Biochemist: The target is the tRNA pseudouridine(65) synthase TruC from Bdellovibrionota: MLFRILHQSAEFVAVDKPYGVHVHPPEDVRFRISKNENGLAILRDQMGQYVYPVHRLDRSTSGVLLYALSSEAASKLAPLFSERTLEKTYYAIVRGDSKDSGRIDSPLGEEGKTAVGAVTSFEKVSSVELAWPNERFPTSRYSLLRINPETGRYHQIRRHLRRENHPIIGDTQHGDGLHNRLWRAEIGRPYLFLKCYSMGFTNPFDGKPLVIRSSWNSEWMRAFDRFGVCPRNGHRPFAR

The starting binder is a nanobody: EVQLVESGGGLVQAGGSLRLSCVASGIIFSSRMMAWYRQPPGNERDWVATILYGYTYYADSVKGRFTVSRDNAKNTLYLQMNSLEPEDTATYYCWDFRNEIWGQGTLVTVSS

Co-folded model of the target and the binder:
């Protein structure tokens, strides 16, 4: 497979990561993954040179992903992700009719460790009530959210939205199996409806602002039809 | 809906100062990447300054003369322009990277 290249310079490349691709292979060889699930292997072969991971997305999360093209470039890019010097905009489809906006400031922890600060903000782009019967009601409600995390903890957006009773559609770890099945029945197998749509930062190599944007696949486009919204090129990503 | 409205432009003599404002509605301002651009007559828009959190960045042509800042309580972005030169004559726009929206602009004319 080949990555779609969203941006390329002498120092780094941005790719449009699909669902099911790891940023880099697990270090433990007992958990080896296939080559077409290995983002480093895919991009190295595609570009004919070694590439360096500088941040990560979950295997199931799609969108903008950066790789450095040298160790020197990696050392200048990696601080962007640890120092809160970039703005990431995600989109998600969630169960329920959310409030218009919110800020989730709630620590997240891993097994046996102290929880660390985590902050996720969201705004509702659209909501819909679909004639999709479920166990309790003749209709089901969903929201399309624009999401801006200030931190990057493990599964942060997925866990924060679950805590707000708005699990993401297609999430098999933090989601709602009934509503995942409803979406599968109506538009086909839903992957996780969480995408890192854009990433904005000051480019450390020329000092100028740079914004890198992902694109929408057919599954996202079918979902947008249900919401009665339409993505736009290079501006506000949605219109009615 | 997010809207951006620039003001504070006008006619000023070379060596003078102006302060531009950009009032934003419908956004939380403190964690948002915002910028000033300018469009000289008959030319393309040029980047001037960017602010994200507490970090500020400037084009070489304005470094040391211009200062970008914001007041989160007022949802207002500022550009303080000192030691103005005739080459600074342009329509100045603010830009919200998240919503990808421009304001209508405010004209600055610097006479010699």
């Amino acid at each position: 497979m080949l990555f779609r290249i969203l941006h390329q310079s002498a120092e780094f490349v941005a790719v449009d990561k699909p669902y099911g691709v790891h940023v880099h292979p697990p270090e433990d060889v007992r958990f080896r993954i296939s080559k077409n699930e290995n983002g480093l292997a895919i991009l190295r072969d595609q570009m004919g040179q070694y590439v360096y991971p500088v941040h990560r997305l979950d295997r199931s999360t799609s969108g903008v992903l950066l790789y450095a093209l040298s160790s020197e470039a990696a050392s200048k890019l990696a601080p962007l992700f640890s120092e809160r010097t970039l703005e990431k905009t995600y989109y998600a489809i969630v169960r329920g009719d959310s409030k218009d906006s919110g800020r989730i400031d709630s620590p997240l922890g891993e097994e046996g460790k102290t929880a660390v600060g985590a902050v996720t903000s969201f705004e509702k782009v659209s909501s819909v009530e679909l004639a999709w019967p479920n166990e309790r009601f003749p209709t089901s409600r969903y929201s399309l959210l624009r999401i801006n995390p200030e931190t990057g903890r493990y599964h942060q957006i997925r866990r924060h939205l679950r805590r707000e009773n708005h699990p993401i559609i297609g999430d098999t770890q933090h989601g709602d199996g009934l509503h995942n099945r409803l979406w599968r029945a109506e538009i086909g197998r839903p992957y996780l409806f969480l995408k890192c749509y854009s990433m904005g930062f000051t480019n450390p190599f020329d000092g100028k602002p740079l914004v890198i944007r992902s694109s929408w696949n057919s599954e996202w486009m079918r979902a947008f039809d249900r919401f009665g919204v339409c993505p736009r090129n290079g501006h506000r990503p949605f219109a009615r | 809906e997010v809207q951006l409205v620039e003001s504070g432009g006008g006619l000023v003599q070379a060596g003078g100062s102006l302060r531009l404002s950009c009032v934003a509605s419908g956004i939380i301002f403190s964690s948002r990447m915002m910028a000033w651009y300018r469009q000289p007559p008959g030319n393309e828009r040029d980047w001037v300054a960017t602010i994200l959190y507490g970090y500020t960045y400037y084009a070489d042509s304005v470094k040391g003369r211009f200062t970008v800042s914001r007041d989160n309580a007022k949802n207002t972005l500022y550009l303080q322009m000192n030691s103005l030169e005739p080459e600074d004559t342009a329509t100045y726009y603010c830009w919200d990277f998240r919503n990808e929206i421009w304001g209508q602009g405010t004209l600055v004319t610097v006479s010699s």

Where does it sit?

Structural biologist: Mostly against strands carrying target E87, E123, R146, N148, P209, V211 and R213, with CDR2 at the target's R84 to L86 loop. Numbering is sequential along each chain, not an antibody scheme. All structures and outcomes here are computed, with no experiments behind them. Each variant is compared with the parent sequence, meaning the best design so far.

Biochemist: Binder Y53 rests on target R84, while binder R98 forms a salt bridge with target E87 and a hydrogen bond to N148. Is Y53F with R98M likely to hurt?

Structural biologist: Yes, predicted binding weakens, and no reliable pose emerges. Methionine cannot replace arginine's charge pairing, which may matter, though the lost tyrosine hydroxyl could contribute too.

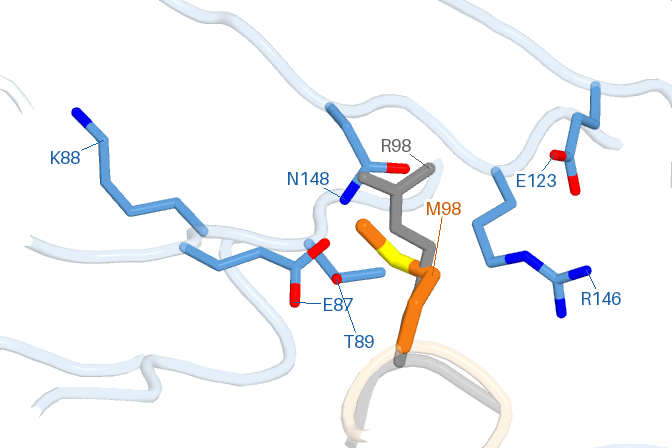
R98M laid onto the parent's pose, with the old side chain gray, the new one orange and target residues, including E87 and N148, blue. These views use one predicted model apiece and draw its polar contacts as dashes; the description keeps to bonds found in a majority of the models.

Biochemist: Binder S31 grazes target E87 and E150, and binder F97 lies on target P209 and V211. Is S31R with F97L at least as good as the parent sequence?

Structural biologist: No, it is predicted to fall short. Its placement is uncertain. Leucine may cover that nonpolar patch less well than a ring, but either edit could be responsible.

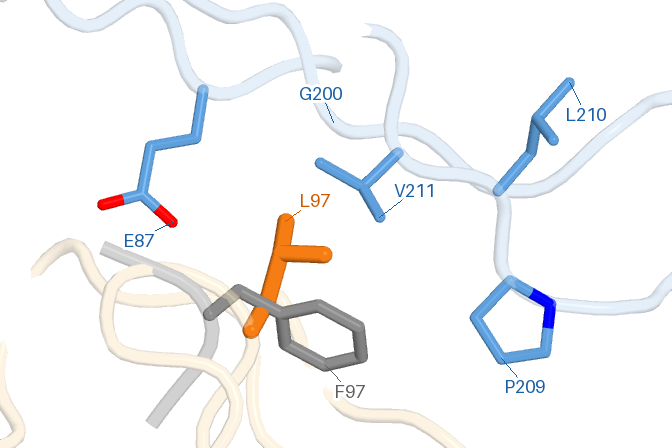
F97L beside target P209 and V211.

Biochemist: What does R98Y alone do to affinity, given that arginine's links to target E87 and N148?

Structural biologist: It reduces predicted affinity. The new contacts are unresolved, but a neutral ring cannot keep the salt bridge, so the arginine's charge or reach probably helps.

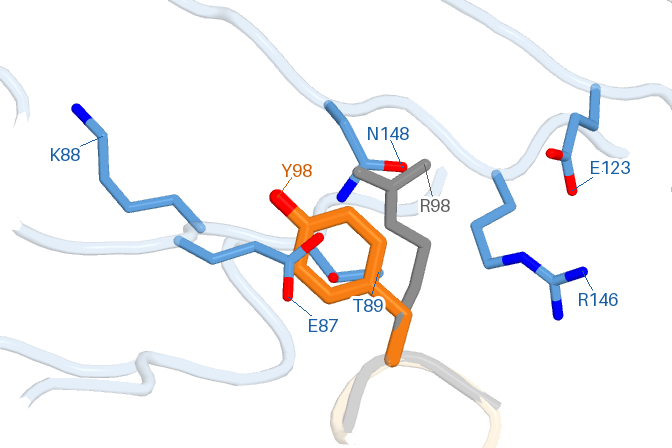
R98Y laid onto the parent's pose near target E87 and N148.

Biochemist: Is S31M worth making, where serine only brushes target E87 and E150?

Structural biologist: Probably not; binding is predicted to fall. Without a dependable pose, I can only infer that a long, greasy side chain suits this acidic edge poorly.

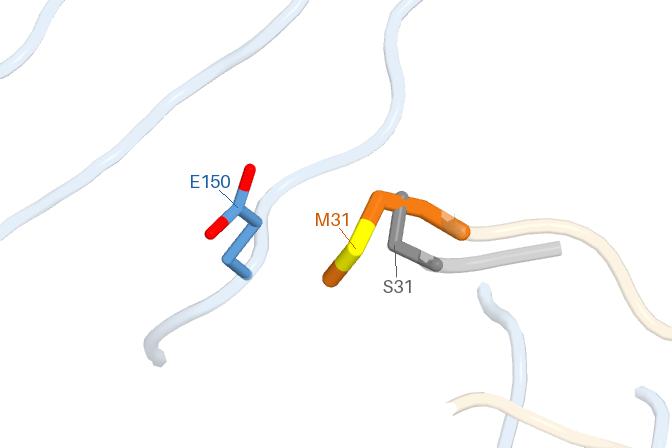
S31M beside target E150.

Biochemist: Say we combine F97W, over target P209 and V211, with N99W, where asparagine hydrogen-bonds to target R146. Gain, loss or no real change?

Structural biologist: A predicted loss, with no clear binding arrangement. Two bulky indoles may crowd CDR3, and the polar contact may go, but their effects cannot be separated.

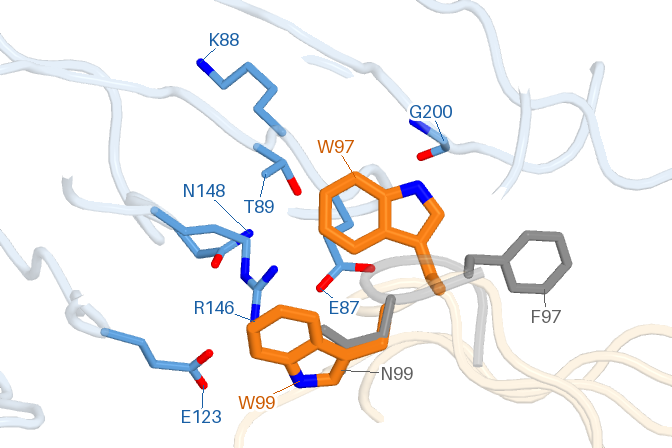
F97W and N99W laid onto the parent's pose near target E87, R146 and G200.

Biochemist: Binder L52 contacts target T85 and L86. If I skip L52I paired with F97K, which replaces the ring on target P209 and V211, do I miss a better binder?

Structural biologist: No, binding is expected to decline. The pose is unsettled. Putting lysine's charge on a nonpolar patch is a plausible cost, although this pair does not isolate it.

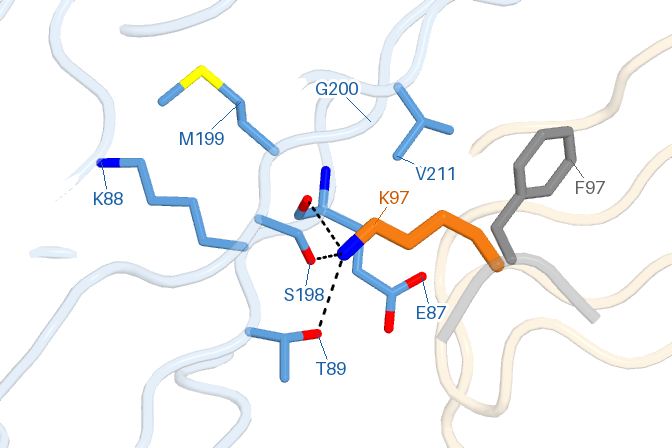
F97K near target E87, G200 and V211.

Biochemist: Would N99R alone hurt, replacing the hydrogen-bond partner of target R146?

Structural biologist: Yes, the prediction is weaker binding. No trustworthy contacts emerge, but a longer, positive side chain could crowd or repel that target arginine.

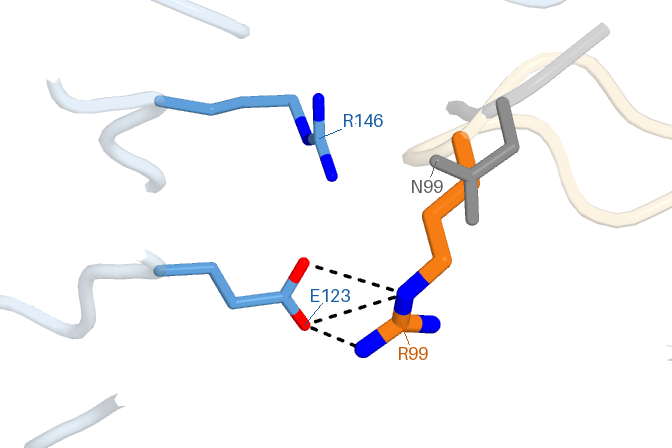
N99R beside target E123 and R146.

Biochemist: Binder Y55 touches target T85. Binder E100 forms a salt bridge with target R213 and lies against G234 and H235. Does Y55L with E100R hold up against the parent sequence?

Structural biologist: No, it falls short in the prediction and cannot be placed reliably. Reversing the charge beside target R213 may cause repulsion, and losing the tyrosine may also cost something.

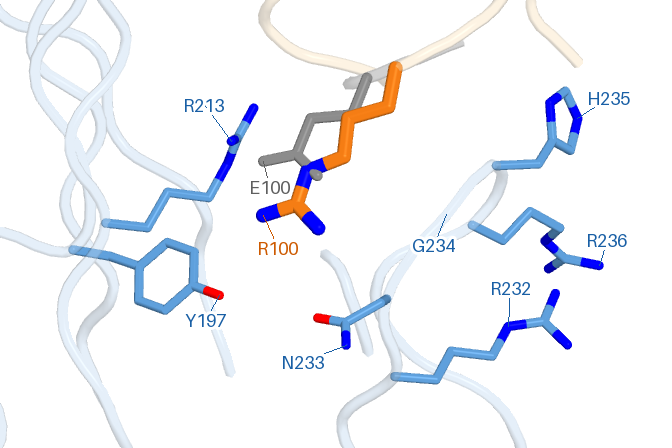
E100R near target R213, G234 and H235.

Biochemist: Binder M33 packs against target E87, G200, F201 and P209, and its backbone hydrogen-bonds to E87. What happens to affinity with M33N plus Y53T, which removes the ring on target R84?

Structural biologist: Predicted affinity stays about the same, so neither is kept. Binder N33 retains the backbone bond and adds hydrogen bonds to target E87 and the L86 backbone, while binder T53 skims target E150. The pose shifts: binder Y37 reaches target T202 and P209 as binder W47 leaves target K208 and P209. New polar contacts may offset lost packing.

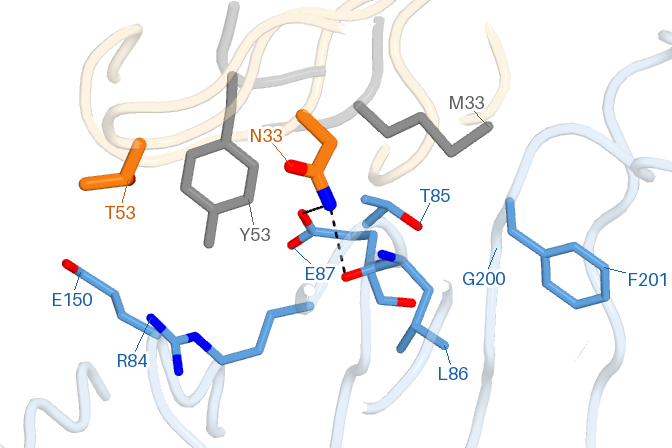
M33N and Y53T near target R84, L86, E87 and E150.

Biochemist: Binder T50 makes only glancing contact with target T202 and P209. Is T50L worthwhile alongside E100Q, which neutralizes the partner of target R213?

Structural biologist: Probably not; a large fall in binding is predicted. No convincing pose remains. Losing the salt bridge and adding bulk at binder position 50 might both hurt, but the size of the drop is unexplained.

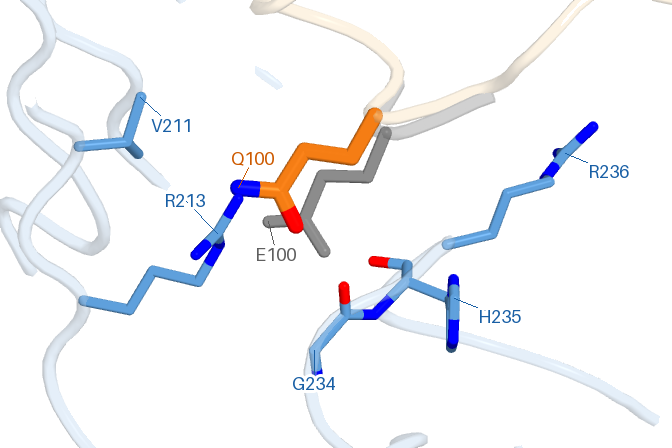
E100Q laid onto the parent's pose near target R213 and H235.

Biochemist: Binder R32 forms a salt bridge with target E123, and binder L52 sits on target T85 and L86. With R32A and L52W, is it gain, loss or neither?

Structural biologist: No real change is predicted, and the parent sequence stays. Binder A32 hardly reaches target E87, while binder W52 lies against target R84, P149 and E150. In the shifted pose, binder I28 meets target E123. The new packing may compensate for the missing salt bridge.

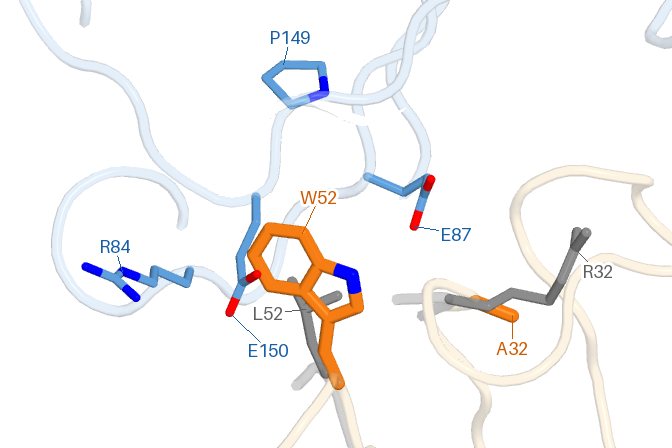
R32A and L52W near target R84, E87, P149 and E150, with the old binder laid onto the new pose.

Biochemist: T50N with E100M also changes the light contact with target T202 and P209 and the bridge to R213. Would dropping it mean missing a better binder?

Structural biologist: No, modelled binding is about the same, so it is not carried forward. The pose moves, with binder N50 brushing target T85 and T202, and binder M100 resting on target V211 and H235. The salt bridge thus seems replaceable when other contacts compensate.

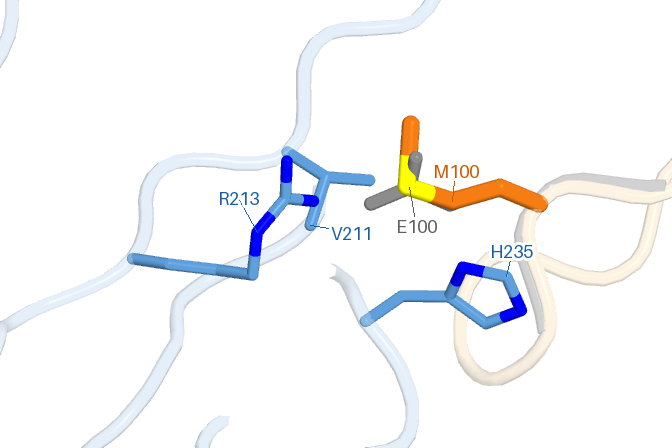
E100M near target V211, R213 and H235, with the old binder laid onto the new pose.

Biochemist: Back at the serine grazing target E87 and E150, is S31H likely to hurt?

Structural biologist: No, it is predicted to help, and it joins the parent sequence. Binder H31 packs against target E150, although target E87 loses its backbone bond from binder M33 and its packing with binder R98. A compact, polar ring may fit this edge better than the long chains of methionine or arginine.

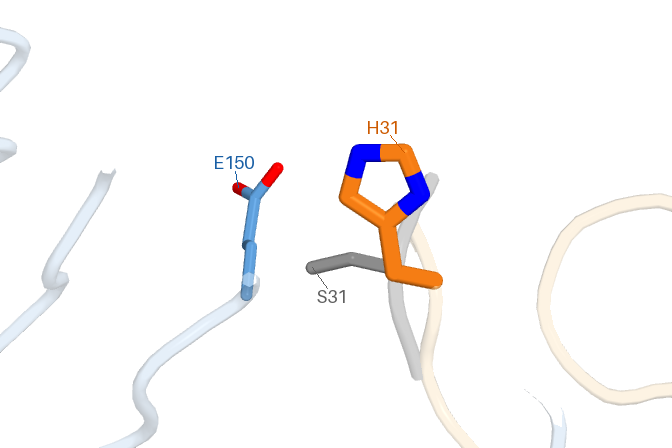
S31H beside target E150.

Biochemist: Binder R32 now only brushes target E87, while binder M33 still covers target E87, G200, F201 and P209. Does R32Y with M33Q match the new parent sequence?

Structural biologist: Yes, and it is predicted to surpass it, so both edits stay. Binder Y32 hydrogen-bonds to target E123. Binder Q33 bonds to the target G200 backbone and, through its own backbone, to target E87. The pose shifts, bringing binder Y37 onto target T202, K208 and P209, while binder W47 and Y55 lose packing. Better hydrogen bonding across the strands may explain the gain, but neither edit earns sole credit.

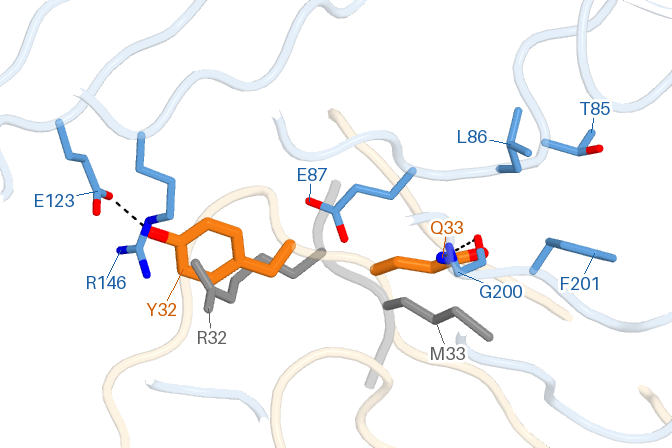
R32Y and M33Q near target E87, E123 and G200.

Biochemist: With binder Y32 bonded to target E123, and binder Y53 now against target N148 and E150, what do Y32H and Y53F together do to affinity?

Structural biologist: They leave computed affinity about level and are not adopted. Binder H32 loses the hydrogen bond and just skims target E87. Binder F53 keeps the ring's contacts and adds target P149, perhaps balancing that loss.

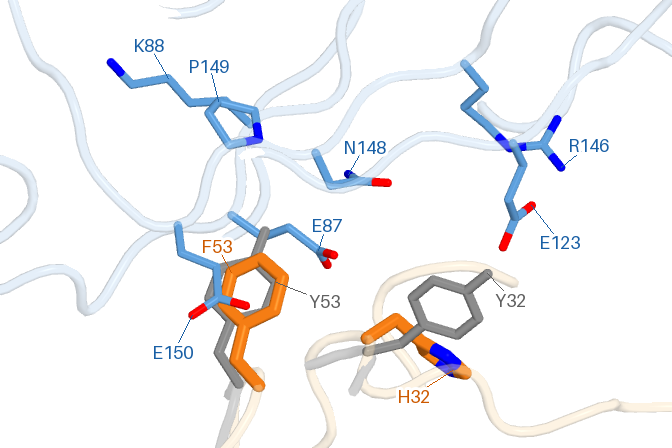
Y32H and Y53F near target E123, N148, P149 and E150.

Biochemist: Binder L52 now touches target L86 and E87. Binder Y57 rests on target T85 and hydrogen-bonds to the E83 and R84 backbones. Is L52I with Y57H worth it?

Structural biologist: Probably, yes. A gain is predicted, and both enter the parent sequence. Binder I52 keeps the contact with target E87, and binder H57 keeps the target R84 backbone bond and T85 packing. Those contacts do not explain the gain, though the reshaped side chains might sit more comfortably along the target loop.

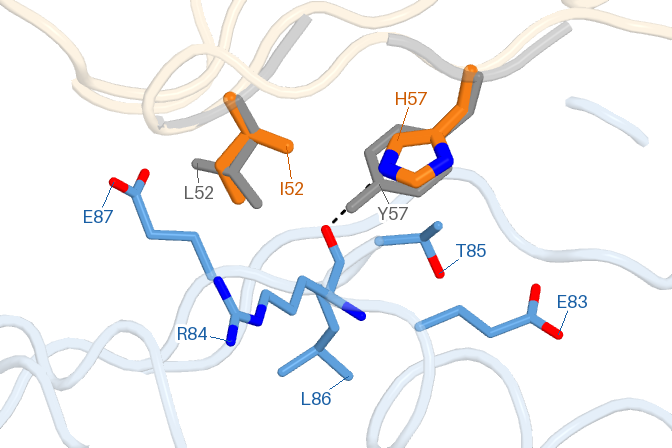
L52I and Y57H along target E83 to E87.

Biochemist: Binder Y32 bonds to target E123 and lies on E87 and N148. Binder Y55 now packs against target R84 and hydrogen-bonds to it. Say we make Y32V and Y55R: gain, loss or no change?

Structural biologist: A predicted loss, so both tyrosines stay. Binder V32 has no lasting target contact, and binder R55 bonds to the target E83 backbone but lies against the similarly charged target R84. Binder Q33 loses its hydrogen bonds, though binder H31 gains one to target E123. Repulsion and a loosened CDR1 could both contribute.

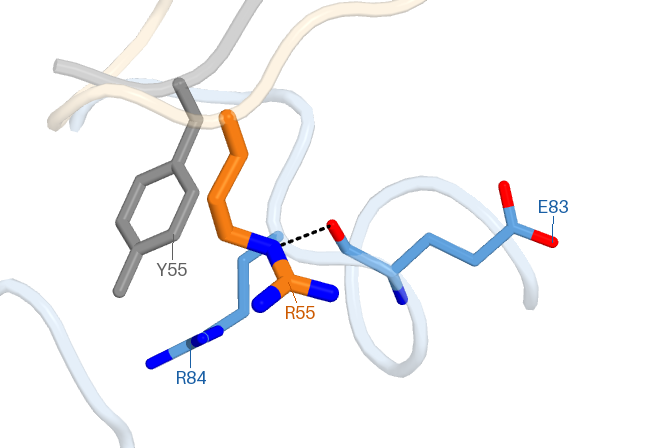
Y55R beside target E83 and R84.

Biochemist: Which design comes out best overall?

Structural biologist: The one carrying S31H, R32Y, M33Q, L52I and Y57H, which has a well-defined modelled interface and is predicted to bind far better than the start: EVQLVESGGGLVQAGGSLRLSCVASGIIFSHYQMAWYRQPPGNERDWVATIIYGYTHYADSVKGRFTVSRDNAKNTLYLQMNSLEPEDTATYYCWDFRNEIWGQGTLVTVSS

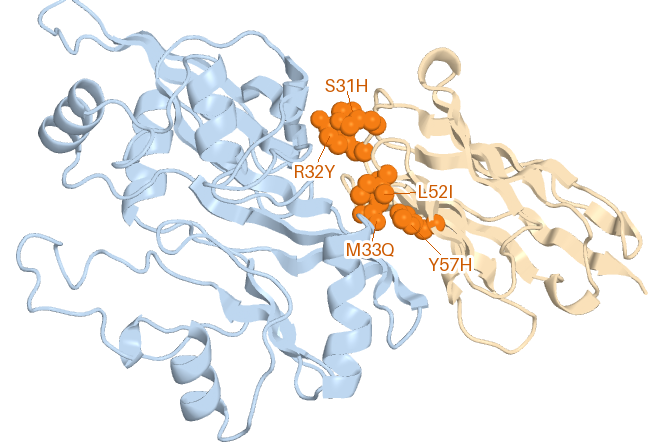
The whole final complex, with the target pale blue, the binder pale orange and side chains that differ from the start as orange spheres.

Biochemist: So what does this target want from a binder?

Structural biologist: The predictions favor hydrogen-bonding side chains in CDR1. In the final pose, binder H31, Y32 and Q33 reach target S121, E123 and the G200 backbone, respectively. In CDR2, they favor binder I52 and Y53 against target E87, and polar rings at binder 55 and 57 along the target's R84 loop.

The patch around target P209 takes aromatic packing from binder F97 and framework Y37, W95 and W102. Complementary charges complete the interface: binder E44 with target K208, binder R98 now with target E123, and binder E100 with target R213.

The predictions discourage adding positive charges at binder 55, 99 or 100, which face target arginines, as well as replacing binder F97 or R98, or putting a long, flexible chain at binder 31. Much of that evidence comes from paired edits, so the firmest warnings are against S31M, R98Y and N99R.